# Minibinder substitutions against Pediococcus RsfS

The target is the ribosomal silencing factor RsfS from Pediococcus.

Target sequence: MNNEEKLELIVKAADSKRAENTVVLNVREISTLADYFIITSADSNRQVGAIADEILEKAKENNLEIRRIEGQRAAEWILIDLGDIVINVFQSDQRKYYNLEKLWSQADAVETTDWITE

Starting minibinder: SQEEIELENPMNYARMLAREVLGAADHISQEIYEENVEIIRDLIREIRAFGRERAEEVLEEVEELLEKVKEKIEEKAAQ

Predicted complex (target, then binder):
Amino acid sequence: MNNEEKLELIVKAADSKRAENTVVLNVREISTLADYFIITSADSNRQVGAIADEILEKAKENNLEIRRIEGQRAAEWILIDLGDIVINVFQSDQRKYYNLEKLWSQADAVETTDWITE
Amino acid sequence: SQEEIELENPMNYARMLAREVLGAADHISQEIYEENVEIIRDLIREIRAFGRERAEEVLEEVEELLEKVKEKIEEKAAQ
């Protein structure tokens, strides 16, 4: 799968569990850690966990390597590292507190409207 | 257990945020750097309050990451 196909897969997986405010950032030119960051959120820790579980399930079904998962137990801020793509699933208050979007404010946003059925 | 999860949260978040700030260091303002370092310092204080040997390895890693960030920011400011 190319990166666009992976981004679509992940965004749709999150959307299927009603993730809110999903943002995709192209960090290829400003980070050595990944090419894309995906940031999404939900109001409850249970829903955060469900979003992460769906992303992981879809990644496994499509033979994507999962390099690292952090924070899954508490489900306040879950990081899923797929190599070129890193996904951050936040509980809504934690998203506001850590504000990774401000940290990466120079990244170009990738358009996701066709992938979200809102 | 719930207690183990509570102990691991600040350790996980300190490492996660420190890595994010290091990755962004070439492209962030002094203000954004200082805001994020303060959050990491708050997490470090929580980790130290646990008084656990396991936490020392995480603290060493986080402090090393913060030192690398500081070096990048100072290099940028000197240019």
């Amino acid at each position: 799968m190319n990166n666009e196909e992976k981004l679509e897969l992940i965004v749709k997986a999150a959307d299927s569990k009603r993730a809110e405010n999903t943002v995709v950032l192209n960090v290829r030119e400003i980070s050595t850690l990944a090419d894309y960051f995906i940031i999404t959120s939900a109001d409850s820790n249970r829903q955060v966990g469900a979003i992460a579980d769906e992303i992981l399930e879809k990644a496994k079904e499509n033979n994507l390597e999962i390099r690292r998962i952090e924070g899954q137990r508490a489900a306040e801020w879950i990081l899923i590292d797929l190599g070129d793509i890193v996904i951050n699933v936040f509980q809504s208050d934690q998203r506001k507190y850590y504000n990774l979007e401000k940290l990466w404010s120079q990244a170009d946003a990738v358009e996701t409207t066709d992938w979200i059925t809102e | 257990s719930q207690e183990e999860i509570e102990l691991e949260n600040p350790m996980n978040y300190a490492r996660m945020l420190a890595r994010e700030v290091l990755g962004a260091a070439d492209h962030i303002s002094q203000e954004i750097y200082e805001e994020n370092v303060e959050i990491i310092r708050d997490l470090i204080r929580e980790i130290r309050a646990f008084g656990r040997e396991r936490a020392e390895e995480v603290l060493e890693e986080v402090e090393e990451l913060l030192e690398k960030v500081k070096e990048k920011i100072e290099e940028k400011a000197a240019q």

All structures here, and every gain, loss or tie in affinity, are computed estimates rather than measurements.

## E20D/H27R

The predicted affinity of E20D/H27R is far below that of the starting design, which remains the current lead. In the lead, Glu20 on binder helix 1 lies against target Leu100 and hydrogen-bonds to Trp104, while binder loop residue His27 touches target Ile30 and makes a backbone hydrogen bond with Gln106. The mutant cannot be placed reliably on the target. The shorter Asp may fail to reach Trp104, but either substitution could be responsible.

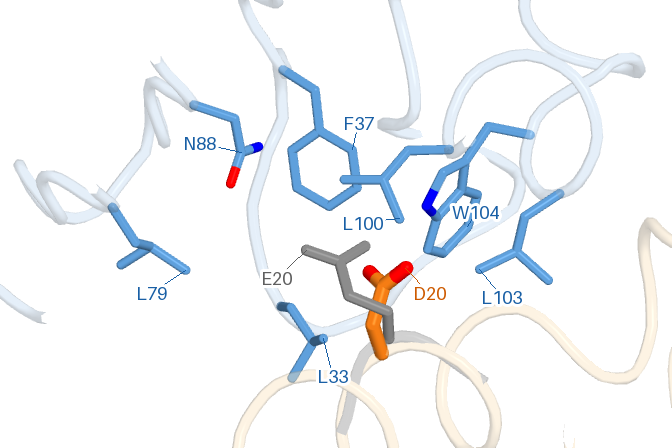
E20D overlaid on the earlier pose near target Leu100 and Trp104, with the old side chain gray, the new one orange and target residues blue. Only one of the repeated predictions is pictured each time, with dashes for its possible hydrogen bonds; some don't hold up in repeat predictions, and the text doesn't count them.

## Y13L/E20D

Modeling suggests that with Y13L/E20D the binder loses much of its affinity. Tyr13 on binder helix 1 hydrogen-bonds to target Glu76 and rests on Trp77 and Tyr98; Leu cannot form that bond. Again no dependable binding mode emerges. The recurrence of E20D casts suspicion on it, though it is never tested alone.

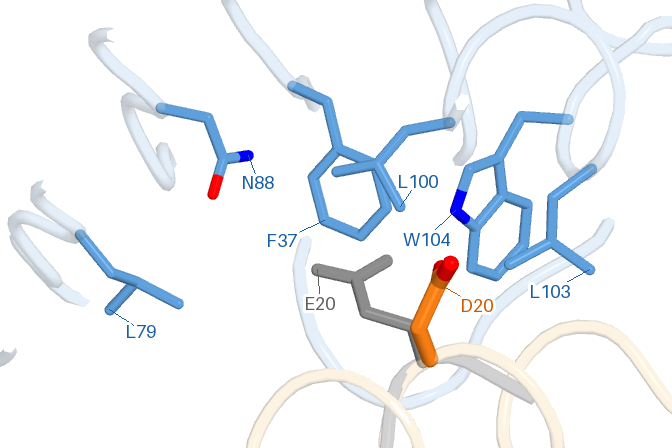
E20D overlaid on the earlier pose near target Phe37, Leu100 and Trp104.

## E20K/E35T

Mutant E20K/E35T gives a large predicted loss of affinity. It reverses the charge at binder position 20 and removes the helix 2 glutamate that pairs with target Lys102. Its placement is uncertain, but Lys plausibly fits poorly beside the nonpolar target Leu100 and Trp104.

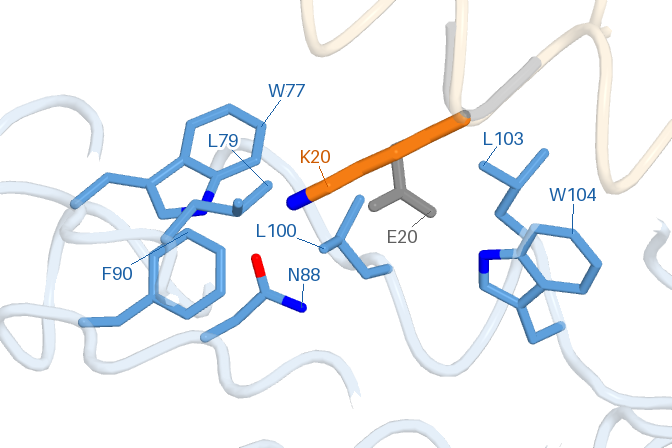
E20K overlaid on the earlier pose near target Trp77, Leu100 and Trp104.

## E8R/E35K

For E8R/E35K, predicted binding is much weaker. Binder Glu8 on helix 1 and Glu35 form salt bridges with target Arg73 and Lys102, respectively. Both substitutions put positive charge where the target is already positive, so repulsion may explain why no reliable complex is found.

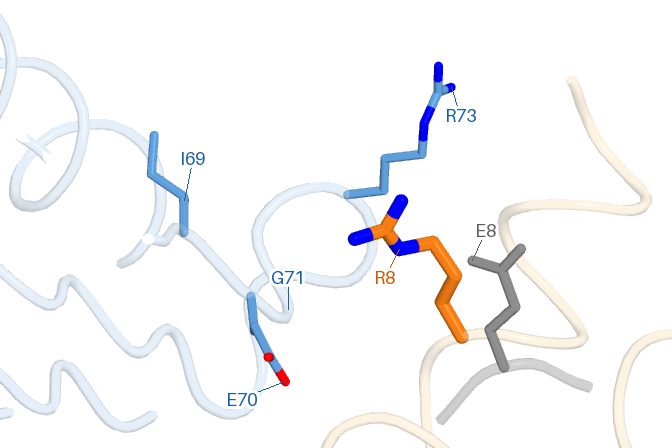
E8R with target Glu70, Gly71 and Arg73.

## N12T/Y13S/L17F

Computed affinity improves with N12T/Y13S/L17F, which becomes the current lead. On binder helix 1, Leu17 meets only target Tyr98, whereas Phe17 reaches Trp77, Tyr98 and Leu100. Ser13 gives up the tyrosine's hydrogen bond and most of its packing, and Thr12, like Asn before it, just grazes target Glu70 and Gly71.

Binder Asn9, Glu20 and Leu43 gain contacts with target Ala74, Trp77 and Tyr98, respectively, while binder Ile32 leaves target Leu103. A small residue at 13 may make room for the ring at 17 in this aromatic patch, but the three effects cannot be separated.

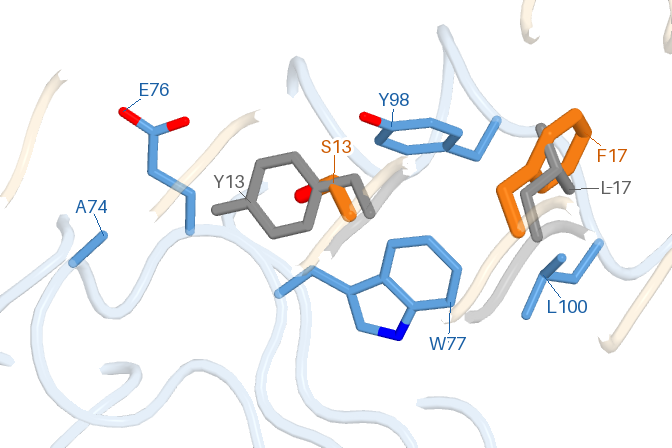
L17F and Y13S with target Glu76, Trp77, Tyr98 and Leu100.

## I5R/V21L/L43M

Modeling suggests that I5R/V21L/L43M costs the binder affinity. On helix 1, Arg5 loses the contact Ile made with target Ala74, and Leu21 stays as marginal to target Leu103 as Val was. On helix 2, Met43 keeps target Tyr98, but binder Ile39 loses it. Reduced nonpolar packing is a plausible cause.

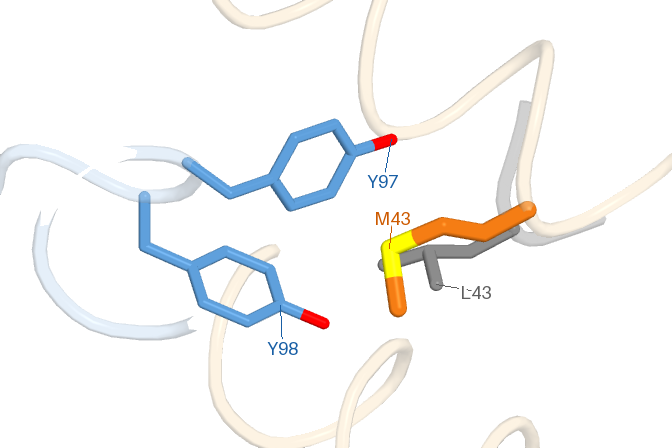
L43M with target Tyr97 and Tyr98.

## I5L/E20I

Mutant I5L/E20I brings a predicted affinity gain and takes over as the current lead. Binder Ile20 forfeits the hydrogen bond to target Trp104 but nestles among Leu33, Phe37, Trp77, Leu100 and Trp104. Binder position 5 shifts from target Ala74 to Arg73.

Binder Gly23 gains a backbone-to-backbone hydrogen bond with target Thr32, and binder His27 bonds to the backbone of target Glu29. Binder Ile32 recovers target Leu103, while binder Ala24 loses target Trp104. The pocket around position 20 probably prefers hydrocarbon to charge, which fits the Asp and Lys mutants, although I5L may contribute.

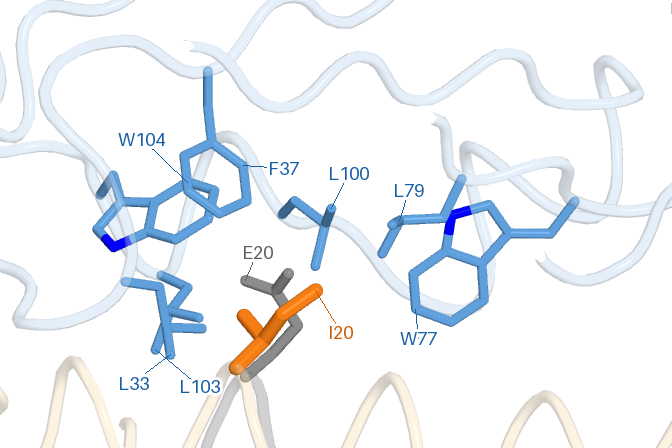
E20I with target Leu33, Phe37, Trp77, Leu100 and Trp104.

## S13E/R19F/I39V

For S13E/R19F/I39V, modeled binding drops sharply. Binder Glu13 adds hydrogen bonds to target Gln94 and Tyr98 but brings its negative charge close to Glu76. Phe19 on binder helix 1 replaces a like-charge approach to target Arg68 with packing on Arg68 and Leu33, and Val39 on helix 2 retains target Tyr97 and Tyr98. Repulsion at position 13 may outweigh the added contacts, though it is not isolated.

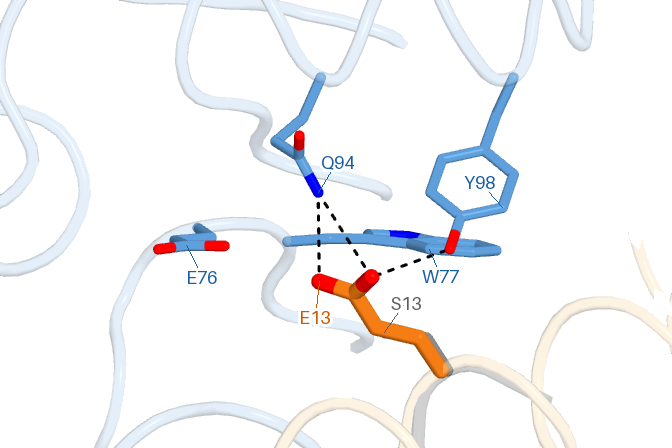
S13E with target Glu76, Trp77, Gln94 and Tyr98.

## L43F

With L43F, predicted affinity falls far below the current lead's. Binder Phe43 still contacts target Tyr98, but binder Ala24 and Ile32 both lose target Leu103, with Ala24 meeting Trp104 instead. The bulkier ring may shift the binder enough to disturb packing elsewhere.

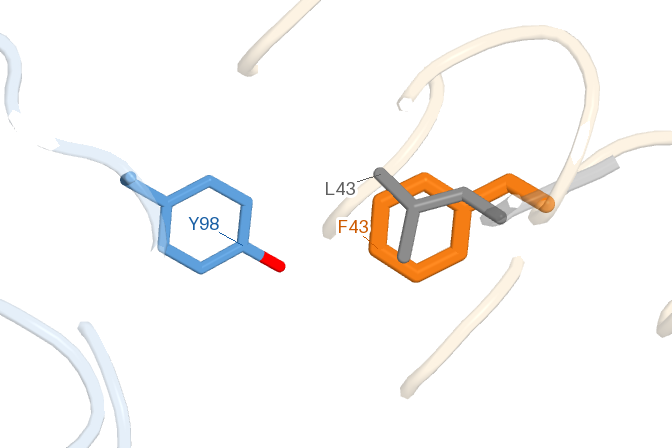
L43F with target Tyr98.

## M16F/A24I

Modeling suggests a severe loss of affinity with M16F/A24I. On binder helix 1, the flexible Met16 fits against target Glu70, Trp77 and Leu79, and the small Ala24 sits on Leu103. Both replacements are bulkier and may crowd these sites, but the mutant has no trustworthy bound structure to confirm this.

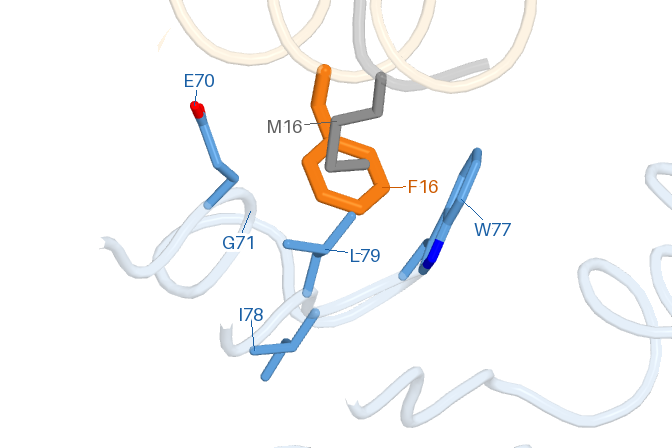
M16F overlaid on the earlier pose near target Glu70, Trp77 and Leu79.

## E35A

Mutant E35A is predicted to match the current lead and is not carried forward. Binder Ala35 loses the salt bridge to target Lys102 and makes no lasting contact in its place. The bridge thus appears dispensable here, and its removal alone probably does not explain the earlier E35T and E35K mutants.

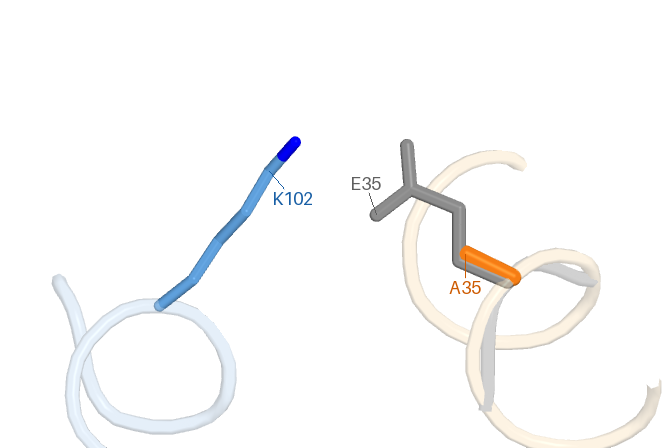
E35A with target Lys102.

## E4D/F17Y/D42G

For E4D/F17Y/D42G, predicted binding is weaker. Binder Tyr17 keeps the same target partners as Phe, while binder positions 4 and 42 lose faint contacts with target Arg73 and Tyr97. The new hydroxyl may be unwelcome in a nonpolar site, or Gly42 may destabilize helix 2; the contacts do not settle it.

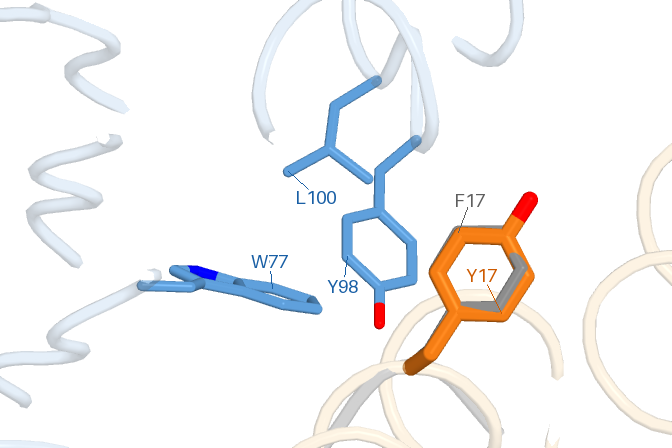
F17Y with target Trp77, Tyr98 and Leu100.

## N9D

Computed affinity declines with N9D. Asn9 on binder helix 1 touches target Ala74 and hydrogen-bonds to Glu76. Asp stays in place but loses the bond and sets one carboxylate beside another. This single substitution suggests that Glu76 favors a neutral hydrogen-bond donor over an acid.

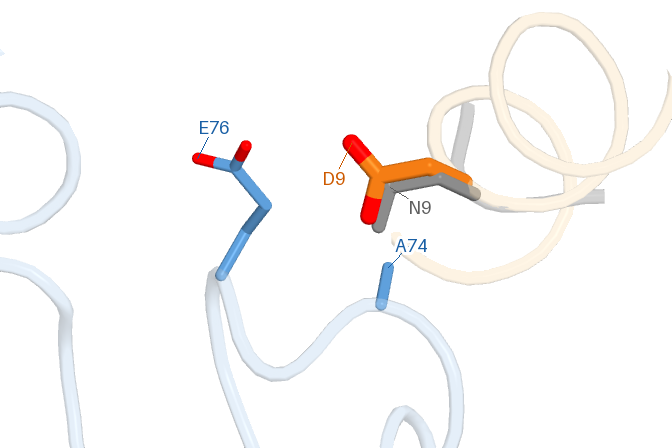
N9D with target Ala74 and Glu76.

## R19H

Modeling suggests that the binder retains its affinity with R19H, and the current lead stands. Binder His19 removes the like-charge approach to target Arg68 and only brushes Leu33. That apparent repulsion seems to cost little.

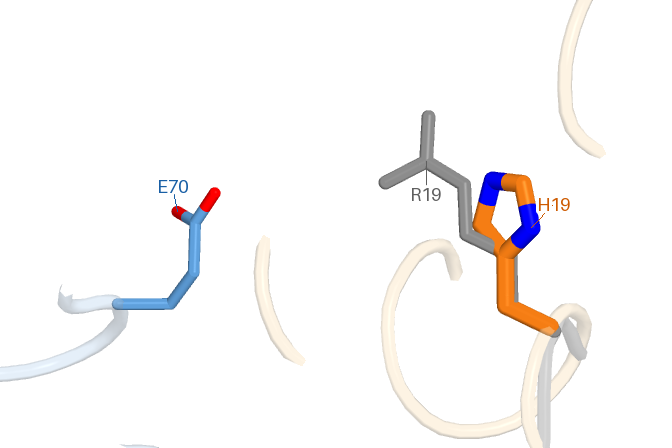
R19H with target Glu70.

## P10L

Mutant P10L yields a predicted affinity gain and becomes the current lead. Neither Pro nor Leu at this position in binder helix 1 makes persistent contact with the target, so contacts do not explain the result. Proline lacks the backbone NH used in helical hydrogen bonding, and Leu may steady the helix that carries most of the interface.

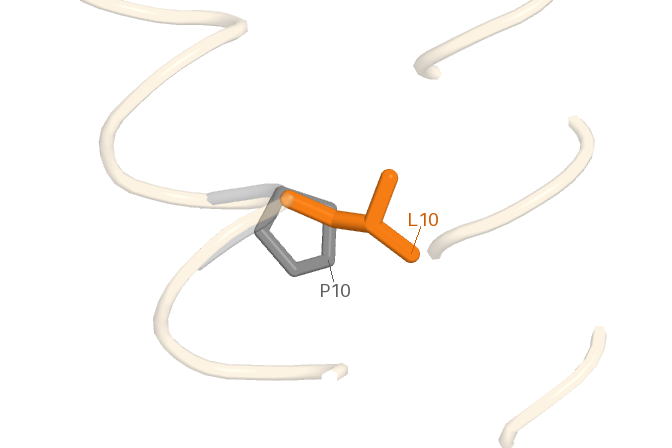
P10L, with no target residue near enough to be drawn.

## Q2L/E38K/E46K

For Q2L/E38K/E46K, predicted binding holds steady, and the mutant is not kept. Binder positions 2 and 38 stay clear of the target, and Lys46 on helix 2 skims target Tyr97 as Glu did. A new hydrogen bond from binder Asp42 to Tyr97 brings no evident net benefit.

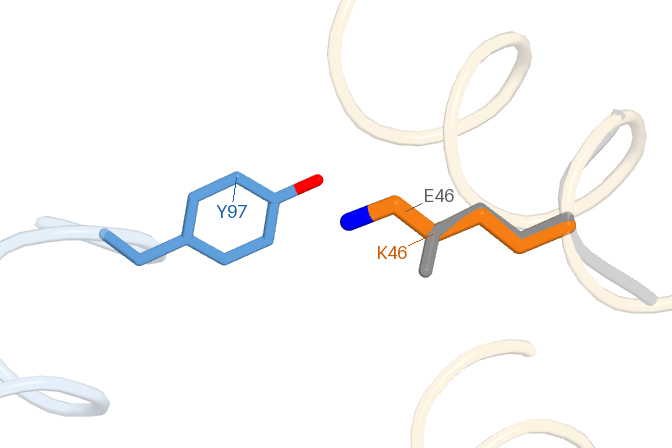
E46K with target Tyr97.

## A24M/H27T

Predicted affinity is diminished with A24M/H27T. Binder Met24 keeps target Leu103, but Thr27 loses the hydrogen bonds to target Glu29 and Gln106 and most of the contact with Ile30. Binder Ala25 gains packing and a backbone hydrogen bond with target Ile30, apparently too little to compensate. Added bulk at 24 could also be responsible.

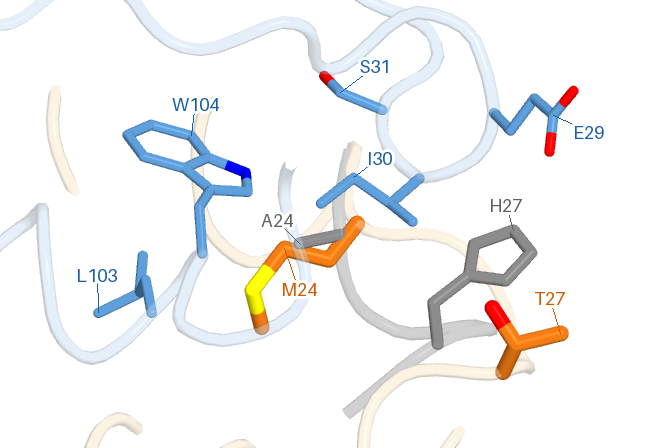
A24M and H27T with target Glu29, Ile30, Leu103 and Trp104.

## Q2L/K68Q/I73M

Modeling suggests that Q2L/K68Q/I73M leaves affinity about the same, so the current lead is unchanged. Binder position 2 on helix 1 and positions 68 and 73 on helix 3 have no stable target contacts before or after, consistent with the tie.

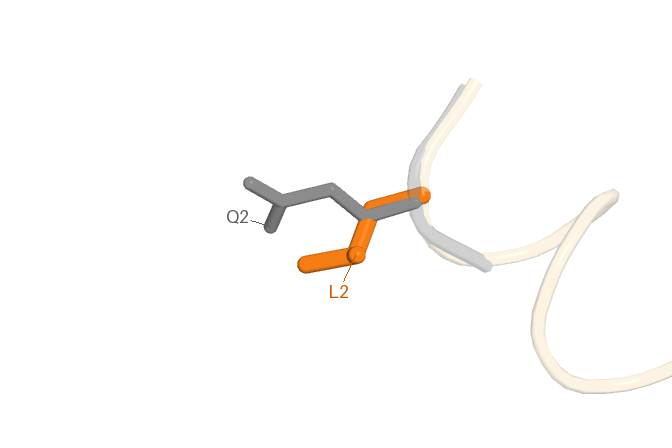
Q2L, with no target residue near enough to be drawn.

## Final design

The best design carries I5L/P10L/N12T/Y13S/L17F/E20I. It is predicted to bind far better than the starting design, and its interface is modeled with confidence.

Final sequence: SQEELELENLMTSARMFARIVLGAADHISQEIYEENVEIIRDLIREIRAFGRERAEEVLEEVEELLEKVKEKIEEKAAQ

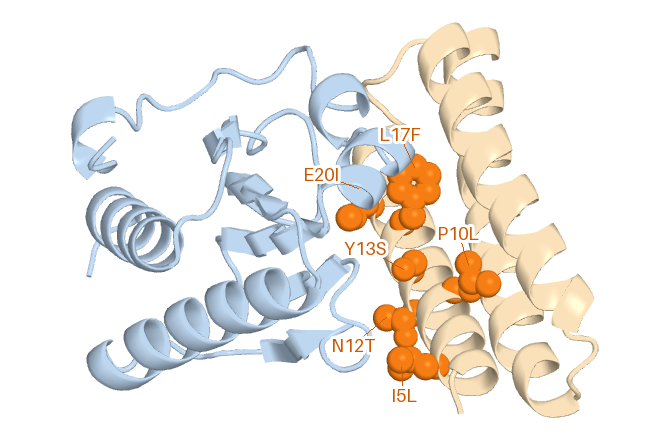
The final complex, with the target pale blue, the binder pale orange and side chains that differ from the start as orange spheres.

## What RsfS wants from a binder

The predictions favor a nonpolar face on binder helix 1: Ile20 in the pocket of target Leu33, Phe37, Trp77, Leu100 and Trp104, with Phe17 and a flexible Met16 also against Trp77. Small residues at 13 and 24 and an aliphatic one at 5 accompany them, although the evidence for all these comes from combined substitutions. Binder Ile28 and Ile32 cover target Leu103, Ile39 and Leu43 meet target Tyr98, and Leu rather than Pro is favored at binder position 10.

Among polar contacts, the predictions support a neutral donor at binder position 9 for target Glu76. Less directly, they support keeping binder Glu8 opposite target Arg73 and binder His27 against the target loop at Glu29 and Ile30. Binder Glu35 and Arg19 look replaceable, at least by Ala and His.

They disfavor acids near target Glu76 and Phe at binder position 43. More tentatively, they argue against charge at binder position 20, added bulk at 16 or 24, and positive charges facing target Arg73 and Lys102.